User: One phenylalanine on a strand of this target touches several side chains of a nanobody's CDR3 loop at once. What are the two proteins?

Expert: The target is a bacterial protein containing an Activator of Hsp90 ATPase homologue 1/2-like C-terminal domain. Structures and outcomes here are all computed, and none is measured in a lab.

User: Here is the target: MPTQHFDILIQAPRERVWTTMLQSPTYEQWTSAFCEGSQFEGSWKAGDAIRFLDPGGNGMVSEIAEHRPAEFVSIRHLGFIENGREDTTSDAVRAWAPCFENYTFTDEGGGTRLRIDLDAFGGYEDMMARLWPPALDKLKRLCEGTN

And the starting nanobody: QVQLVESGGGLVQAGGSLRLSCAVSGRSVSKFTMGWFRQAPGKEREFVAGIIRSIGLPYVADSAKGRFTISRDNAKNSVYLQMDSLKPEDTALYYCAASESQFVFFILLEGRYKYWGQGTQVTVSS

Here is the predicted structure of the unmutated complex.
């Protein structure tokens, strides 16, 4: 089962970690590890469409599979967005779509254990392993008030 | 107009080293995600290494990990591929490519690169 796992202990309540992670402007701040100016359009509620975009209109077209506030969110990635145009059908997309990116928030010792479970898709596993830890470190700093 | 010119290819014995250069003209190299691709005889063109524009992250394909290093020199408007511990399997025509996208999931996808050089041959003998 080709799933990547990342986690971090954050010294803040689950609700603060949830809000910091999924709302602007802190979303842009911690996701800058992946891309400067990373944004989302849409909603985190279950069943809703959500798009993850860089400033050039490139990114992921997705939907929220599950949303349990401060506990769990599951993002089902459906395809790419290239220059604002959604692509859910090309061979480049068919090689990996759909795939899931899941965030789990649990209480641990007065703080939050945040776990990321990410379906691996071919050739990007090492890139994700290099980008997620710094992204999670940024999120931790934001949640703990070191900005 | 943007142009990419590769240089530094040649014949080298297994275990040796080569440094490929890609000179960019027409625009700053910093405006691009830069990639190196290669095509061996009878094989599909494959990603070797790249640098993502926005975050500056070098990324090297598994087949070259630990042996190849990509770097960018903004002052010389160039990208380099340092190839160490070369193997006969590394024999290929090596291409420099540029993309205006900073989206990390496009780095491996040759179809997302707009500008291409003509290639430089690397031949590794036993």
């Amino acid at each position: 089962m080709p799933t990547q796992h990342f986690d971090i202990l954050i010294q803040a309540p689950r609700e603060r970690v949830w809000t910091t992670m999924l709302q602007s402007p802190t979303y842009e701040q911690w996701t800058s590890a992946f891309c400067e100016g990373s944004q989302f359009e849409g909603s985190w509620k279950a069943g809703d469409a959500i798009r993850f975009l860089d400033p050039g209109g490139n990114g992921m077209v997705s939907e929220i599979a599950e949303h349990r506030p401060a506990e769990f969110v599951s993002i089902r990635h459906l395809g790419f967005i290239e220059n604002g145009r959604e692509d859910t059908t090309s061979d480049a997309v068919r090689a990996w779509a759909p795939c899931f990116e899941n965030y789990t928030f649990t209480d641990e010792g007065g703080g939050t254990r945040l776990r990321i479970d990410l379906d691996a898709f071919g050739g990007y596993e090492d890139m994700m392993a290099r980008l997620w830890p710094p992204a999670l470190d940024k999120l931790k700093r934001l949640c703990e008030g070191t900005n | 107009q943007v142009q990419l010119v590769e240089s530094g290819g040649g014949l080298v014995q297994a275990g040796g080293s080569l440094r490929l250069s890609c000179a960019v003209s027409g625009r700053s190299v910093s405006k691009f995600t830069m990639g190196w691709f290669r095509q061996a005889p009878g094989k599909e063109r494959e990603f070797v290494a790249g640098i993502i524009r926005s975050i500056g992250l070098p990324y090297v394909a598994d087949s070259a990990k630990g042996r190849f290093t990509i770097s960018r020199d903004n002052a010389k408007n160039s990208v380099y591929l340092q190839m160490d511990s070369l193997k006969p399997e590394d024999t290929a025509l090596y291409y420099c490519a540029a993309s205006e996208s900073q989206f990390v999931f496009f780095i491996l996808l040759e179809g997302r690169y707009k500008y291409w050089g003509q290639g430089t041959q690397v031949t590794v003998s036993s």

How do they meet?

Expert: With each chain numbered sequentially, that phenylalanine is the target's Phe80. The binder's CDR3 covers it and its neighbours, while CDR2 lies along the target helix bearing Met127, Arg130 and Leu131.

User: What happens in a trial of Y59W/R112G in the binder?

Expert: The pair is predicted to weaken binding. In CDR2, tryptophan keeps Tyr59's contact with the target's Asp126 and Met127 but loses its hydrogen bond to the Gly123 backbone. In CDR3, glycine gives up Arg112's salt bridges to the target's Glu82 and Asp87. Either loss could matter.

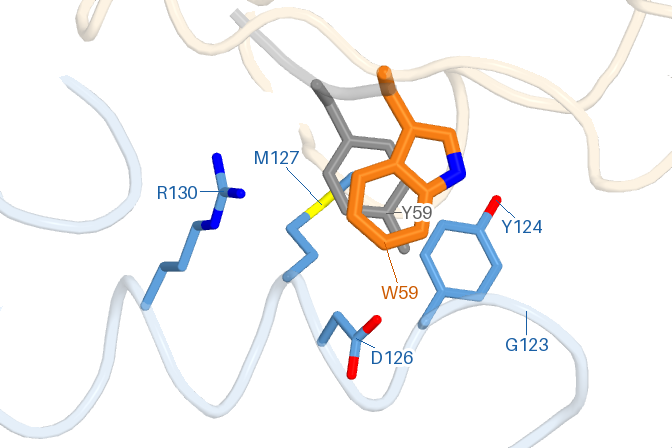
Y59W near the target's Gly123, Asp126 and Met127, with the old side chain gray, the new one orange and target residues blue. These views use one predicted model apiece and draw its polar contacts as dashes; the discussion ignores those that don't recur across predictions.

User: And V104A/F105W, both in CDR3?

Expert: Predicted binding weakens. Val104 rests against the target's Met127, which alanine only grazes. Tryptophan retains Phe105's contacts with the target's Phe80, Phe121, Tyr124 and Met128, so the contacts leave it unclear whether its bulk also costs something.

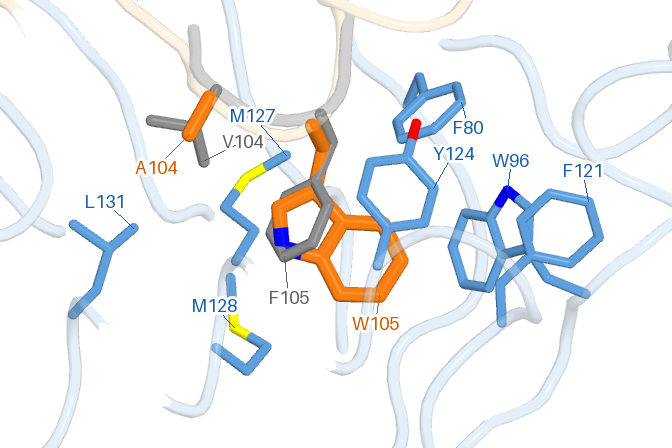
V104A/F105W among the target's Phe80, Tyr124 and Met127.

User: What about I55F/F106T?

Expert: It is predicted to weaken binding greatly. Originally, CDR2's Ile55 touches the target's Leu131, and CDR3's Phe106 lies against the target's Asn58, Phe80 and Glu82. Threonine would cover much less surface, but the variant cannot be placed reliably, so its contacts are unknown.

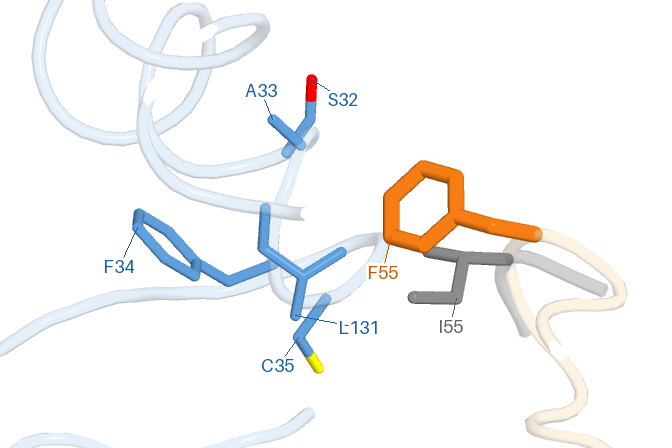
I55F near the target's Phe34 and Leu131.

User: How does S101A/F103W fare?

Expert: Much weaker binding is predicted. CDR3 position 101 only skims the target either way. Phe103 fits against the target's Asn58, Gly59, Met60 and Phe80, whereas tryptophan keeps only Gly59 of these and shifts toward Phe52 and Asp54. The larger ring probably does not fit the original spot.

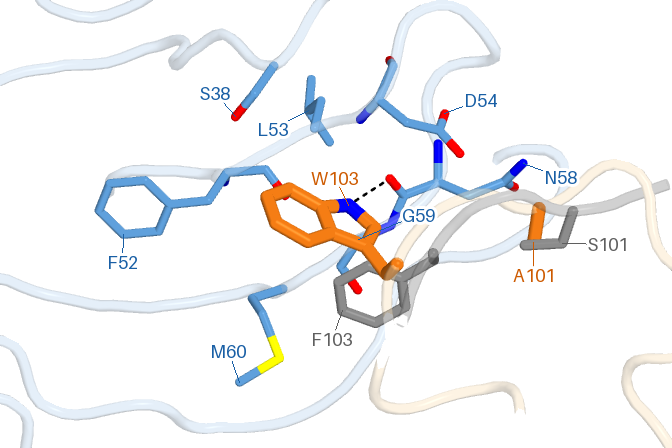
S101A/F103W beside the target's Phe52, Asp54 and Gly59.

User: And L57Y/S101H?

Expert: This is predicted to weaken binding, even though histidine adds hydrogen bonds to the target's Asn58 and Glu82. In CDR2, tyrosine keeps Leu57's contact with the target's Arg130 but loses Leu131. The binder's Asp62 also nears the target's Asp126, bringing like charges together.

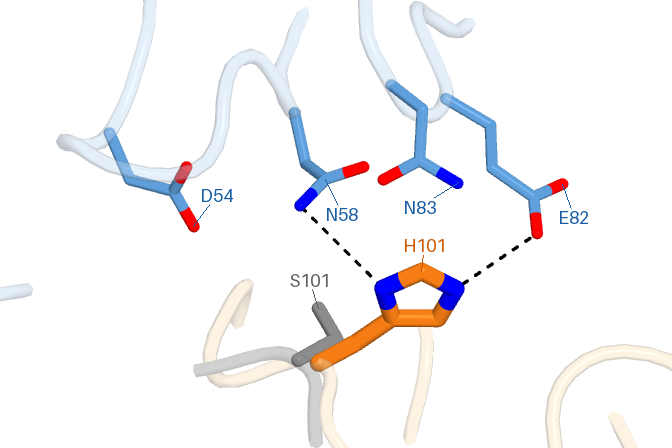
S101H beside the target's Asn58 and Glu82.

User: What does Q102M/F103K do?

Expert: Predicted binding weakens sharply, and no trustworthy arrangement emerges. Before the change, CDR3's Gln102 lies against the target's Cys35 and Asp54. Lysine would bring a charge to the greasy Met60 and Phe80 surface that Phe103 covers, a plausible cause, though the methionine may contribute.

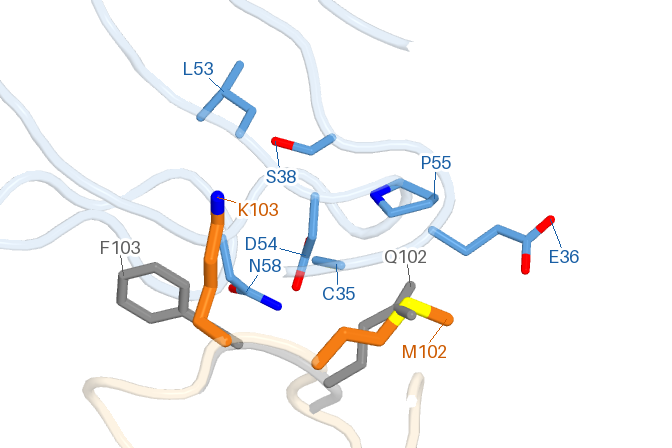
Q102M/F103K near the target's Cys35, Asp54 and Asn58.

User: What about Y59W/S101R?

Expert: It is predicted to weaken binding substantially. Arginine forms a salt bridge to the target's Glu82 that serine cannot, but tryptophan again lacks the hydrogen bond to the target's Gly123, and the binder's Leu109 leaves the target's Phe80. A new salt bridge does not guarantee a gain.

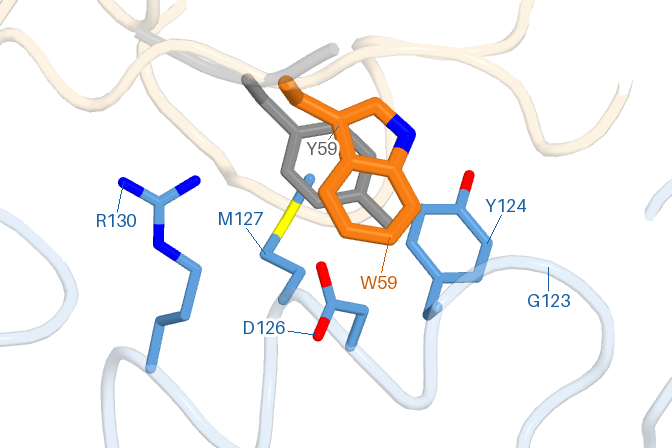
Y59W beside the target's Gly123, Asp126 and Met127.

User: And L57Y/F105L?

Expert: The prediction is weaker binding. Tyrosine keeps Leu57's partners this time, but the binder's neighbouring Pro58 loses its backbone hydrogen bond to the target's Arg130. Leucine at 105 trades the target's Met128 for Met60, and may fill this aromatic pocket less well than a ring.

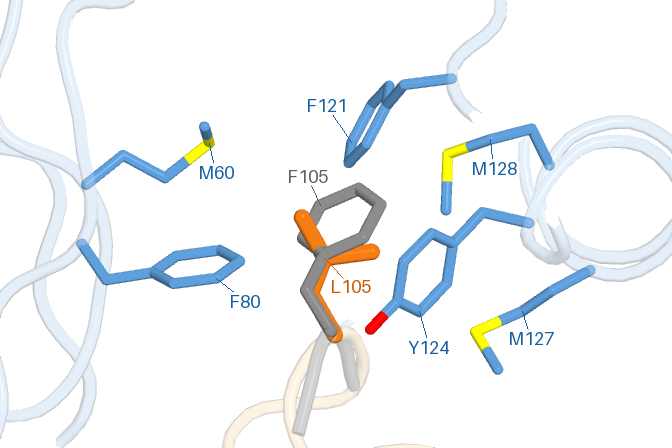
F105L among the target's Met60, Phe80, Phe121 and Tyr124.

User: How about S54N/F103R?

Expert: A large weakening of binding is predicted, with no dependable placement of the nanobody. CDR2's Ser54 only brushes the target's Cys35 and Glu36 to begin with, so swapping the well-seated Phe103 ring for a charge is the likelier cause.

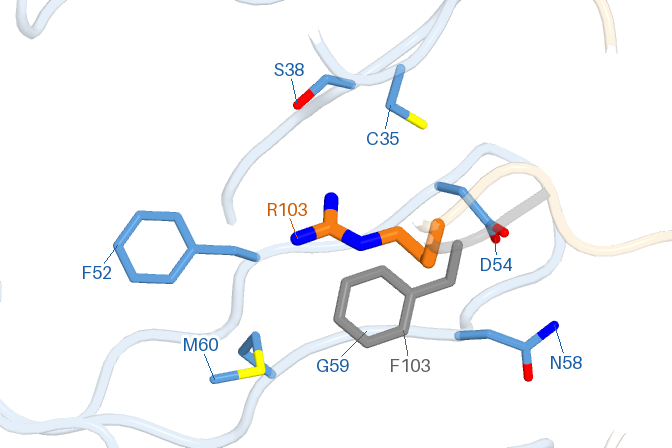
F103R near the target's Asp54, Gly59 and Met60.

User: What comes of F105Y/L108M?

Expert: The pair is predicted to strengthen binding and becomes the running best. Tyrosine preserves Phe105's pocket contacts and its backbone hydrogen bond to the target's Tyr124. Methionine, like CDR3's Leu108, lies against the target's Gly123 and Tyr124. The binder's Gln102 gains a hydrogen bond to the target's Glu36 backbone, while its Ile52 leaves the target's Met127. A subtly better fit is plausible, but neither replacement can be credited alone.

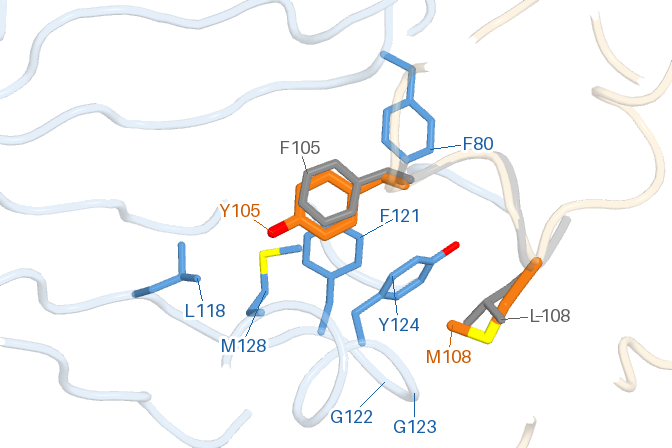
F105Y/L108M among the target's Phe80, Phe121, Gly123 and Tyr124.

User: On that background, what does F103N/Y105R do?

Expert: It is predicted to weaken binding severely. Both rings sit against the target's Phe80, and polar or charged substitutes would probably suit that nonpolar surface poorly. The modelled complex is too uncertain to show new contacts.

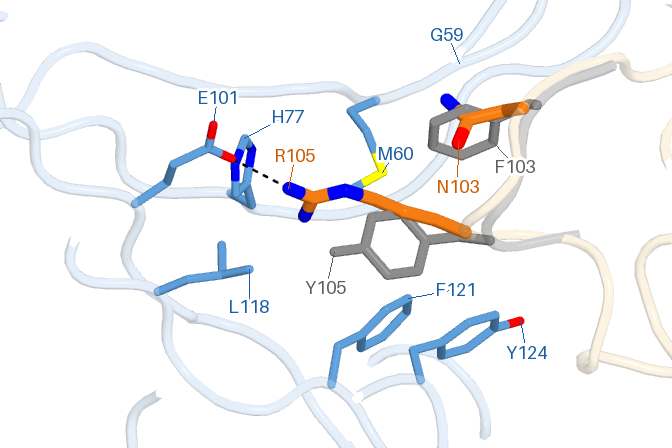
F103N/Y105R near the target's Met60, Phe121 and Tyr124.

User: And L57Y/F106L?

Expert: Predicted binding falls far below the running best. Tyrosine reaches the target's Met127 and hydrogen-bonds to Arg130, but loses Leu131, and the binder's Pro58 loses its own bond to Arg130. Leucine at 106 no longer reaches the target's Glu82, and the binder's Phe103 slips off the target's Asn58.

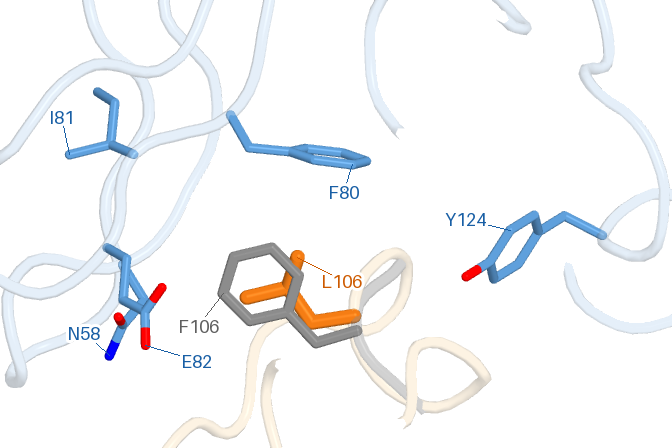
F106L beside the target's Asn58, Phe80 and Glu82.

User: What about F103W/V104I?

Expert: This is predicted to weaken binding greatly. Isoleucine extends valine's contact from the target's Met127 to Met128 and Leu131, but tryptophan loses the target's Asn58 and Phe80. Both trials with F103W give up those partners, suggesting that an aromatic ring must also be the appropriate size here.

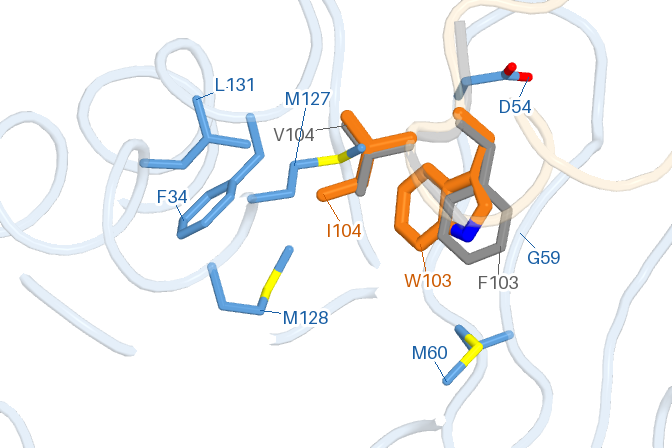
F103W/V104I near the target's Gly59, Met60, Met127 and Leu131.

User: And Q102L/F106W?

Expert: Binding is predicted to be far weaker. Leucine picks up the target's Pro55 but cannot make glutamine's side-chain hydrogen bond to the Glu36 backbone. Tryptophan at 106 moves from the target's Phe80 to Ile81, perhaps because it is too bulky for the old position.

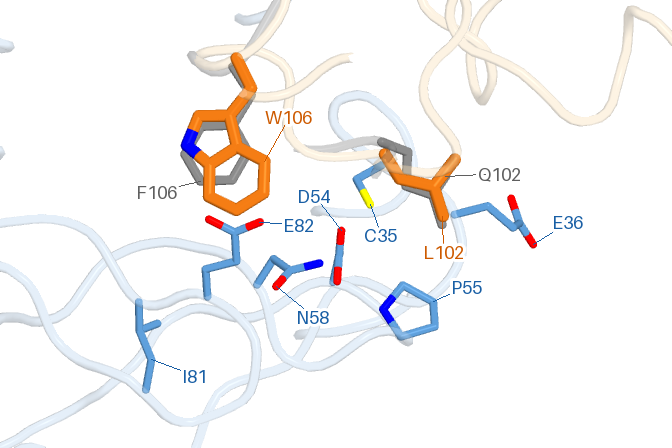
Q102L/F106W near the target's Glu36, Pro55, Ile81 and Glu82.

User: How does L57F/R112K fare?

Expert: It is predicted to strengthen binding, and both replacements join the running best. Phenylalanine adds the target's Met127 to leucine's partners, Arg130 and Leu131, while the binder's Pro58 keeps its hydrogen bond. Lysine retains the salt bridge to the target's Glu82, without one to Asp87. The binder's Asp62 also moves away from the target's Asp126. Fuller coverage of the helix may help, though the replacements are not tested separately.

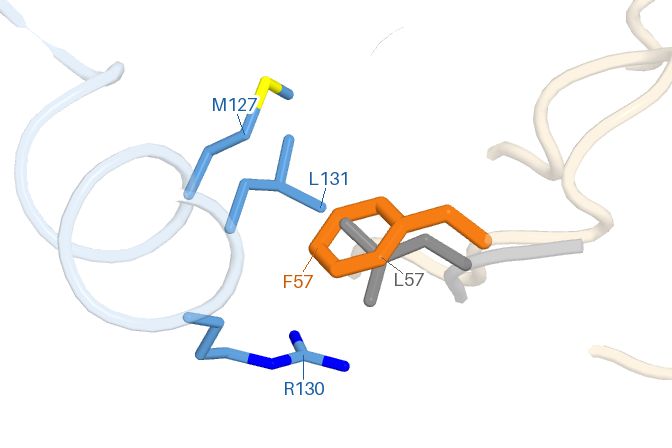
L57F against the target's Met127, Arg130 and Leu131.

User: What about S99T/V104P?

Expert: Predicted binding stays about the same, so the running best is unchanged. CDR3 position 99 makes no lasting target contact either way. Proline touches the target's Met127 more lightly than valine, but new backbone hydrogen bonds, from the binder's Phe103 to the target's Asp54 and from its Met108 to the target's Tyr124, may compensate.

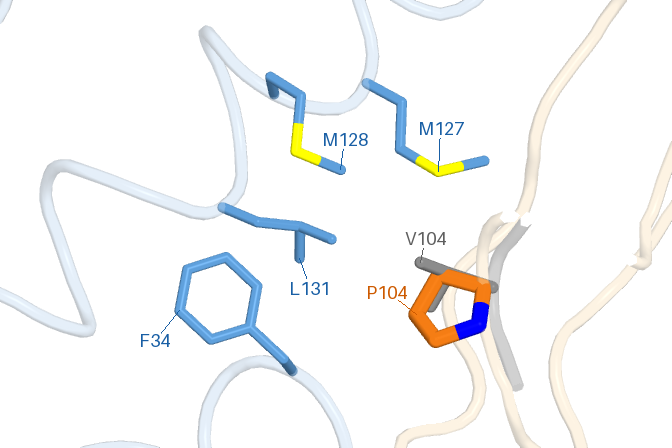
V104P near the target's Phe34 and Met127.

User: Which design is best overall?

Expert: The one carrying L57F/F105Y/L108M/R112K, with a confidently modelled interface and stronger predicted binding than the start: QVQLVESGGGLVQAGGSLRLSCAVSGRSVSKFTMGWFRQAPGKEREFVAGIIRSIGFPYVADSAKGRFTISRDNAKNSVYLQMDSLKPEDTALYYCAASESQFVYFIMLEGKYKYWGQGTQVTVSS

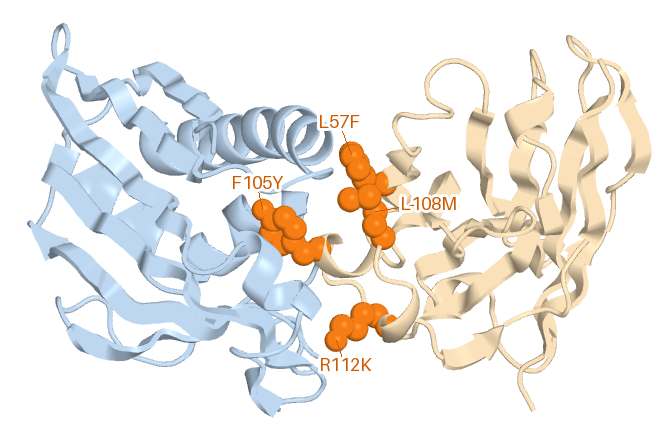
The whole final complex, with the target pale blue, the binder pale orange and side chains that differ from the start as orange spheres.

User: So what does this target want from a binder?

Expert: The predictions favor a CDR3 aromatic cluster around the target's Phe80: phenylalanine at binder positions 103 and 106, and tyrosine or phenylalanine at 105. Alongside it, they favor valine or proline at 104, methionine or leucine at 108, glutamine at 102 for the target's Glu36 backbone, and a positive charge at 112 for the target's Glu82.

Along the target's helix, they favor the binder's Phe57 for nonpolar coverage, Pro58 and Tyr59 with their hydrogen bonds intact, and framework Lys65 paired with the target's Asp126.

Since every trial pairs replacements, the cautions are inferences: avoid charged or small polar side chains in the cluster, tryptophan there or at 59, tyrosine at 57, and larger polar side chains at 101. Conservative changes that preserve the existing fit do best in these predictions.